Variants of a minibinder against an ImmA/IrrE family metallo-endopeptidase

The target was an ImmA/IrrE family metallo-endopeptidase from Actinomycetes, or possibly one domain of it: MDKKLSTPSLKRLRDMMPRFTISYQQALRVAERQASRLARTWEAEHRAIREADITSLTRMTILRRPCPGTSITECPSGVSRYEQGRWVIWLNPSETTSRQRFTLAHELKHIIDNGAAHTTVYKRLTPPEIEAVCDHFATNLLMSRHAVYHLWGDGLRTPESLAMAFHISVNAMRRRMTALGLPTDLDEPSVLDYADTFPVAPAPDTLPGHFLPDPPSTALPGVAA

The starting design was a 63-residue minibinder: MDPRSREYEAMIDAIEDQIVAQYHAPIRAGGTDPALNAELKRLLREYDRIYDGSFAHNDELEQ

This is the structural model for those sequences.
Amino acid sequence: MDKKLSTPSLKRLRDMMPRFTISYQQALRVAERQASRLARTWEAEHRAIREADITSLTRMTILRRPCPGTSITECPSGVSRYEQGRWVIWLNPSETTSRQRFTLAHELKHIIDNGAAHTTVYKRLTPPEIEAVCDHFATNLLMSRHAVYHLWGDGLRTPESLAMAFHISVNAMRRRMTALGLPTDLDEPSVLDYADTFPVAPAPDTLPGHFLPDPPSTALPGVAA
Amino acid sequence: MDPRSREYEAMIDAIEDQIVAQYHAPIRAGGTDPALNAELKRLLREYDRIYDGSFAHNDELEQ
């Protein structure tokens, strides 16, 4: 019998957090499980996670404009605040759509963690580590391990085909596949498939170790209790 | 953490290792060997069952 999981409530996601202090690695694991729980439901209905999926969890207003008090050139990628019974999320409109999707998923993790993030649970984590946990959540929501394994098993075995399915850049998908332990060189793309290769420009991904967008350089304190 | 949740965590870790090993084992076959693909599909169905069971168990703890 095939039973479809329903979308969990915000409360359900919050209850997946332990009620005691955890390490950075444990926080990454919790973030992965929360993201996987959402992705398991939403991917069955859609190939790529939609903004409407995220806004269905709680009352949200998304504004594509600089956060109040910042200029557009100094605006962080995203800020979230709880105001008058709803979450308000500012997304930097000068960033690509794909970066804005990632930032929205990142801010969703802050919303899930509201209250729990500054209590006992994250007491051993630094602010940069908390941001990295939110990046890990966003990665696992937008390119979930479960979905990547299934699509690979169904025959989508190149970074290009998987990136198209998830609406993610090929470079981000290649790094995700490596992090998941999947080979990235099967079914080599034809020599005619070079259109996905952009001309080289200085890029953040010249540094090893990260396939996530850079965090905002000066994030505003915008998470409300 | 309750013992059942800890058991699910261990099962998830174990099945993920088996899946990753299968991906590396059939690389030279290019994913075209029907027997290797059938074993991978079997592992993925078991993965679904374990993962969904873990989520259902966690949902029940909320009572």

Structures and binding effects alike were computed, not measured, and may be mistaken.

The binder lay against the target as two helices joined by a loop. Binder residues I19, Y23, I27, L40, L44 and Y47 covered a largely nonpolar target patch around Y149, W152, L182 and P183. The binder's acidic E9, D13, E16, D52 and D59 paired with target arginines, and its F55 rested against target L5, S36 and R37.

Round 1 tried N37→E in the second helix, and predicted binding stayed about the same. The asparagine's hydrogen bond to target R157 became a salt bridge, and binder Y51 picked up contact with target H146. The charge pair may have been worth little more than the bond it replaced. The starting sequence remained the working design.

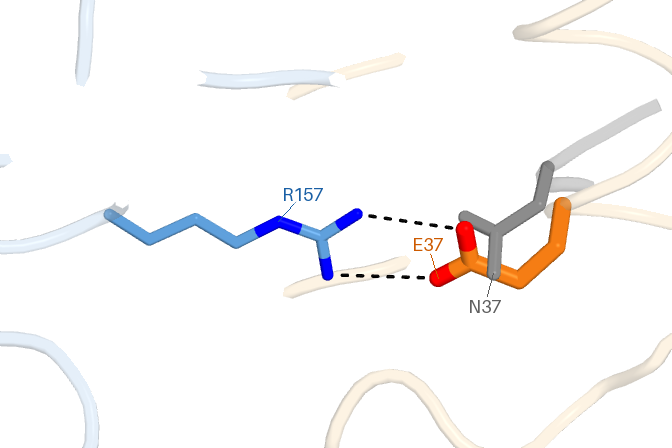
N37→E beside target R157, with the old side chain in gray, the new one in orange and target residues in blue. These views use one predicted model apiece and draw its polar contacts as dashes; only those that persist from model to model count as bonds in the text.

In round 2, Y47→I in the second helix was predicted to diminish binding. The tyrosine had lain against target H146 and Y149, and the variant could not be placed reliably. A shorter, branched side chain probably could not cover those two rings as well, and Y47 stayed.

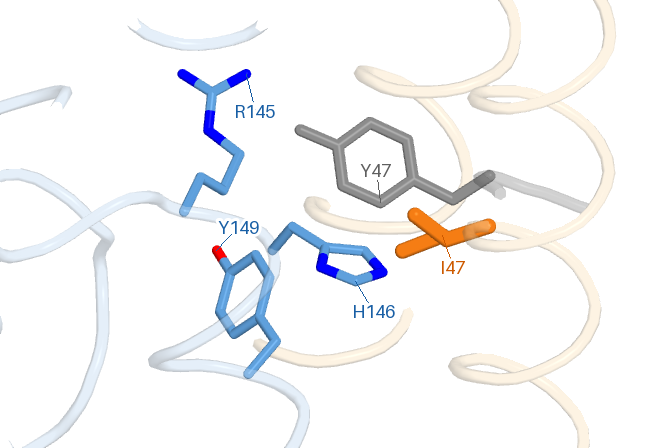
Y47→I with target R145, H146 and Y149.

The loop change G30→K, in round 3, left predicted binding essentially unchanged. The glycine had made no lasting contact, and the lysine only grazed target R157, a like charge with little to offer it. The change was set aside.

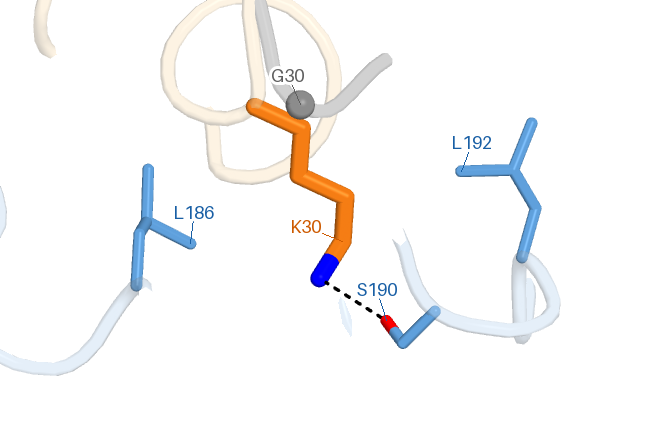
G30→K with target L186, S190 and L192, the old binder overlaid on the new pose.

Round 4 put D48→H into the second helix, which was predicted to diminish binding. The aspartate had hydrogen-bonded to target H146 and H150. No trustworthy pose emerged for the variant, so it was only an inference that a bulkier, mostly neutral ring could not engage both histidines as the carboxylate had. D48 was retained.

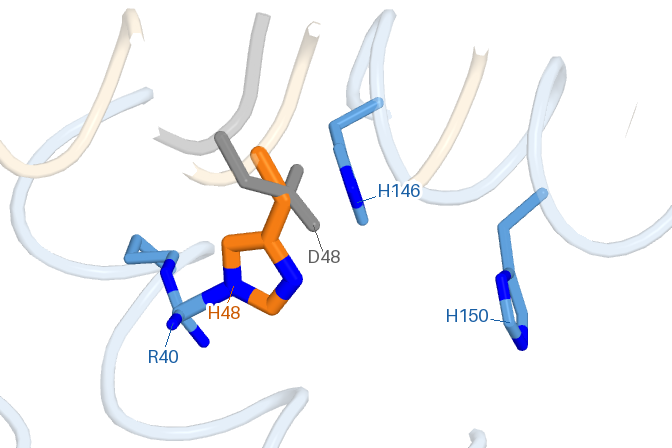
D48→H near target R40, H146 and H150.

Diminished binding was the prediction for F55→W, late in the second helix, in round 5. The phenylalanine had nestled against target L5, S36 and R37, whereas the tryptophan variant's placement was uncertain. The larger indole may not have fitted that space, and it was not kept.

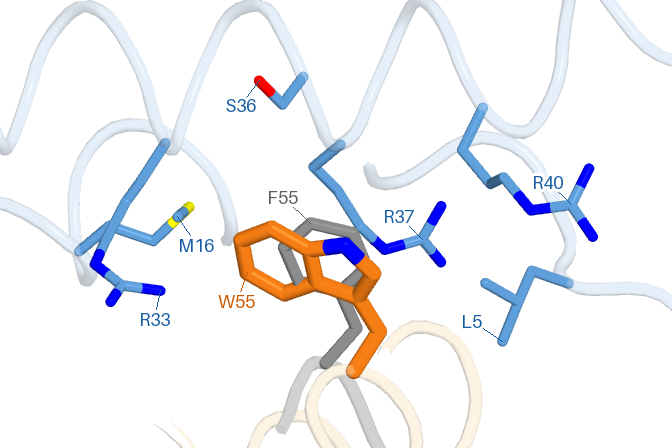
F55→W among target L5, M16, R33, S36, R37 and R40.

Round 6 moved to the first helix with E9→I, a change predicted to diminish binding. The glutamate had formed salt bridges with target R29 and R33 while lying along R33. The variant gave no dependable pose, but isoleucine cannot pair with those charges, which plausibly accounted for the loss. E9 stayed.

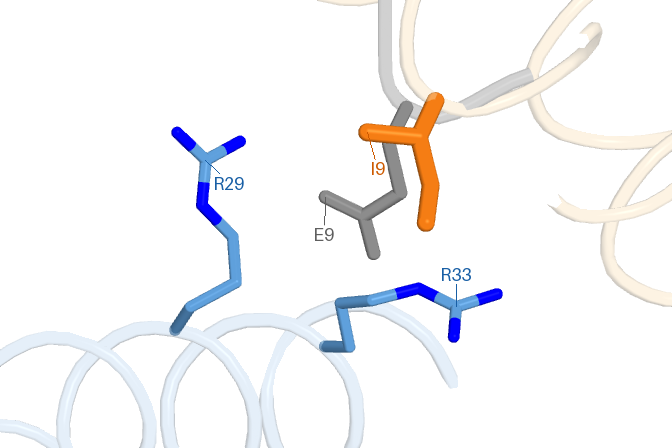
E9→I with target R29 and R33.

D48→Q, in round 7, was predicted to diminish binding and was dropped. The model could not establish what became of the hydrogen bonds to target H146 and H150. Glutamine can form such bonds but is longer and uncharged, suggesting that polarity alone was not enough here.

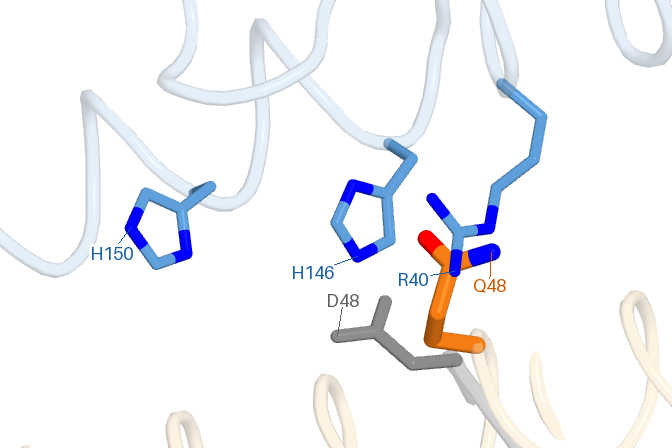
D48→Q near target R40, H146 and H150.

In round 8, Y23→M in the first helix was predicted to boost binding greatly. The tyrosine had pressed against target Y149, W152 and L182 and hydrogen-bonded to the Y149 backbone. Methionine gave up that bond but kept the same neighbors, perhaps because a slim, flexible side chain settled among them more easily than a rigid ring. Elsewhere, binder K41 gained a hydrogen bond to the backbone of target G153, and binder Y51 shifted from target S36 to R40 and H146, so the second helix may have seated better too. This variant became the working design.

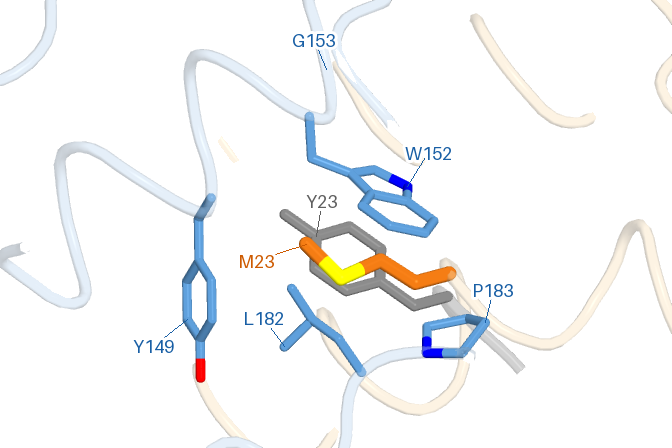
Y23→M among target Y149, W152, G153, L182 and P183.

Round 9 added D48→Y to that design and was predicted to diminish binding sharply. Tyrosine kept a hydrogen bond to target H150 and leaned on target R40 and H146, but the hydrogen bond to H146 was gone. Binder L44 lost target H150, binder Y51 slipped from target R40 and H146 back to S36, and binder E16 came near the like-charged target E32. The large ring seemed to unsettle its surroundings, consistent with a site that suited a short carboxylate. D48 remained.

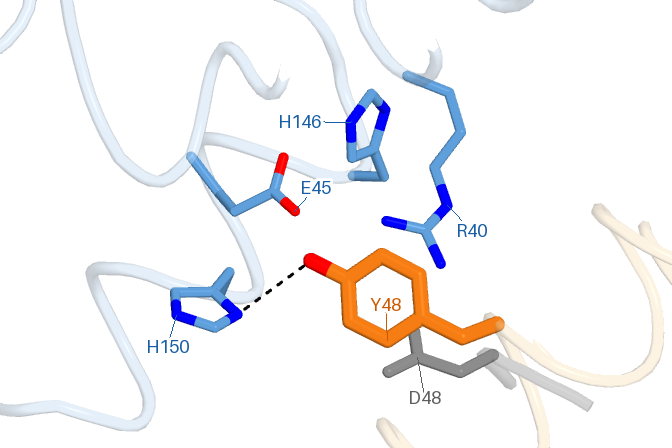
D48→Y with target R40, E45, H146 and H150.

Predicted binding held level in round 10 with I27→H, at the end of the first helix. In the working design the isoleucine touched target P183, and histidine also reached target D185 and L186. The wider contact brought no evident benefit, so I27 stayed.

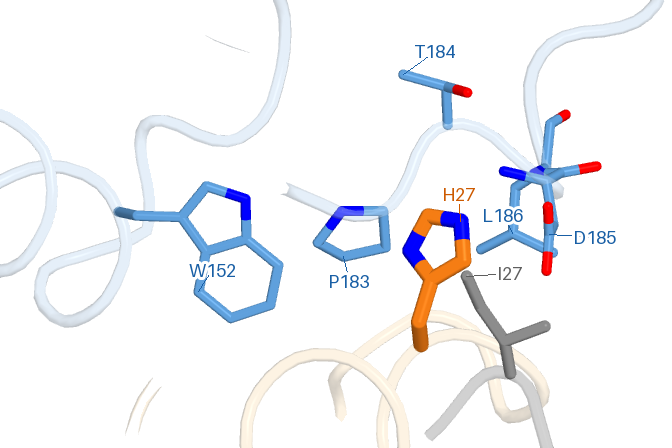
I27→H with target W152, P183, T184, D185 and L186.

Round 11 tested the neighboring P26→V, which was predicted to boost binding. Proline had made no consistent contact, whereas valine sat against target W152, and binder I27 now met that tryptophan as well. Fuller nonpolar cover of the indole was a likely reason, although removing a proline may also have steadied the helix. V26 joined M23 in the working design.

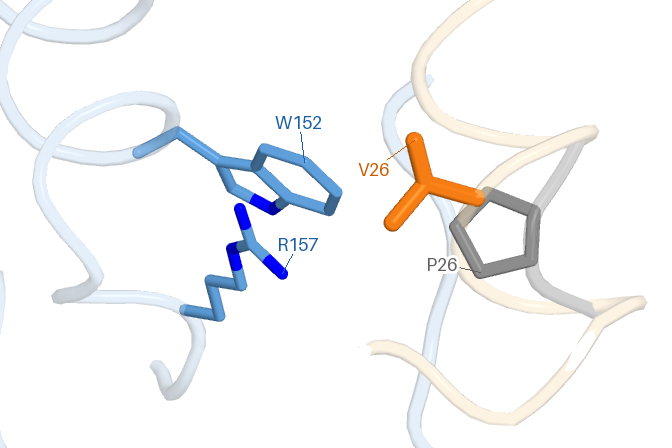
P26→V beside target W152 and R157.

With I27→F in round 12, predicted binding hardly moved. Phenylalanine kept the contact with target P183 but traded target W152 for T184. The exchange appeared roughly even and was not carried forward.

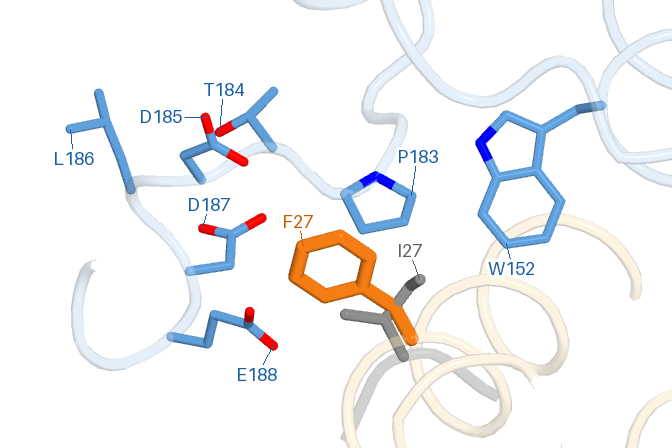
I27→F with target W152 and the stretch from P183 to E188.

Round 13 repeated I27→H, now alongside V26, and it made no appreciable difference to predicted binding. Isoleucine had touched target W152 and P183, while histidine touched only P183. Every side chain tried here reached that proline, which may explain the position's tolerance. I27 was kept.

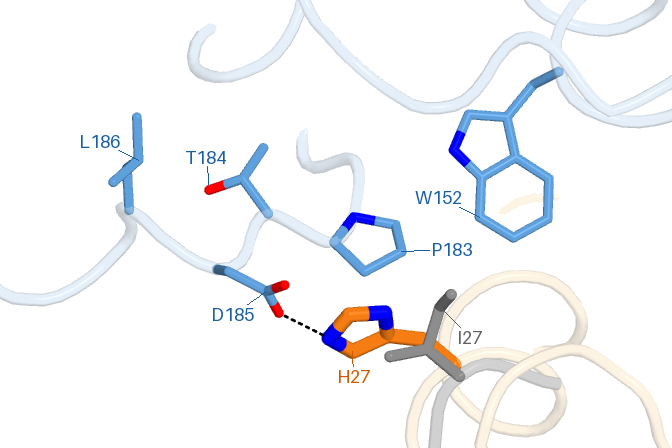
I27→H in the V26 design, with target W152, P183, T184, D185 and L186.

E62→S, near the binder's C-terminus, was predicted to be neutral for binding in round 14. The glutamate had no stable partner in the working design, and serine merely brushed target K11, R12 and D15. The position seemed peripheral, and the change was left out.

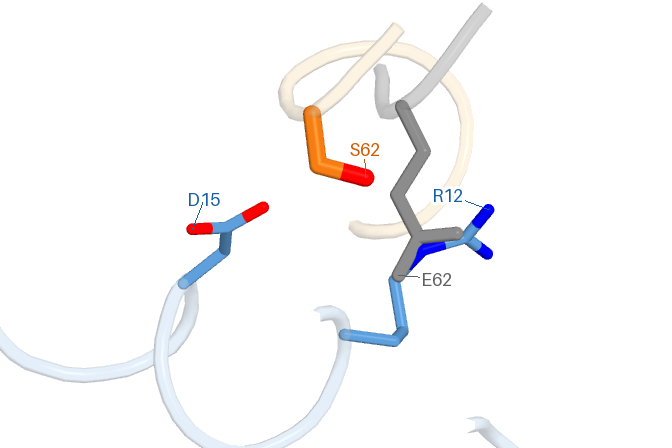
E62→S near target R12 and D15.

In round 15, V26→I was predicted neither to boost nor to diminish binding noticeably. Both side chains rested on target W152, so valine apparently already supplied enough nonpolar surface. The working design kept V26.

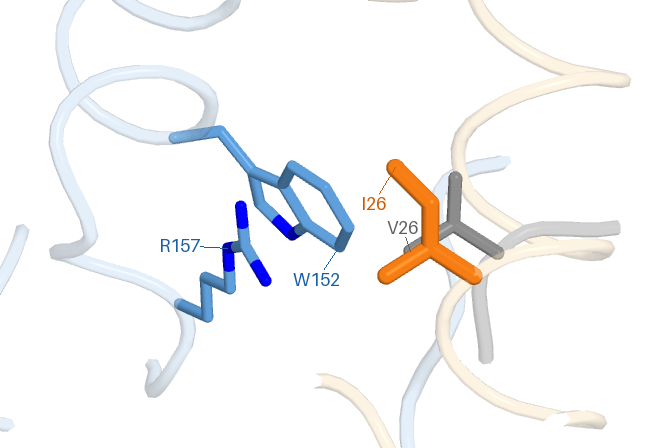
V26→I beside target W152 and R157.

The best design overall carried Y23→M + P26→V and was predicted to bind far better than the start, with a confidently modelled interface: MDPRSREYEAMIDAIEDQIVAQMHAVIRAGGTDPALNAELKRLLREYDRIYDGSFAHNDELEQ

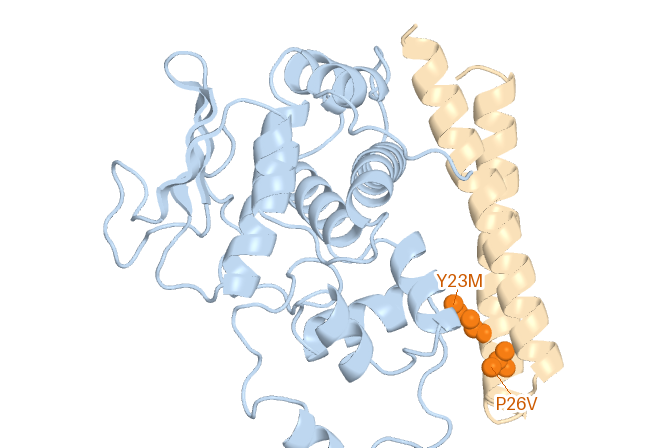
The whole final complex, with the target in pale blue, the binder in pale orange and the side chains from Y23→M + P26→V as orange spheres.

The predictions favored a binder that fitted nonpolar side chains closely around target Y149, W152, L182 and P183. Flexible methionine served much better than tyrosine at binder position 23, even at the cost of a hydrogen bond, and a branched aliphatic residue, valine or isoleucine, suited position 26 against target W152. Binder I19, V20, L40 and L44 completed that surface but were never varied.

Around this core, the predictions favored tyrosine at binder position 47 against target H146 and Y149, a short aspartate at 48 bonding to target H146 and H150, and phenylalanine at 55 by target L5, S36, R37 and R40. They also favored glutamate at binder position 9, facing target R33. Binder D13, E16, D52 and D59 made similar, untested pairings with target arginines.

The changes to avoid, by these predictions, were a nonpolar isoleucine at binder position 9, loss of the ring at 47, a larger ring at 55, and bulkier, uncharged replacements at 48, especially tyrosine. The substitutions tried at binder positions 27, 30, 37 and 62 were tolerated, but an added contact or salt bridge there did not by itself boost predicted binding.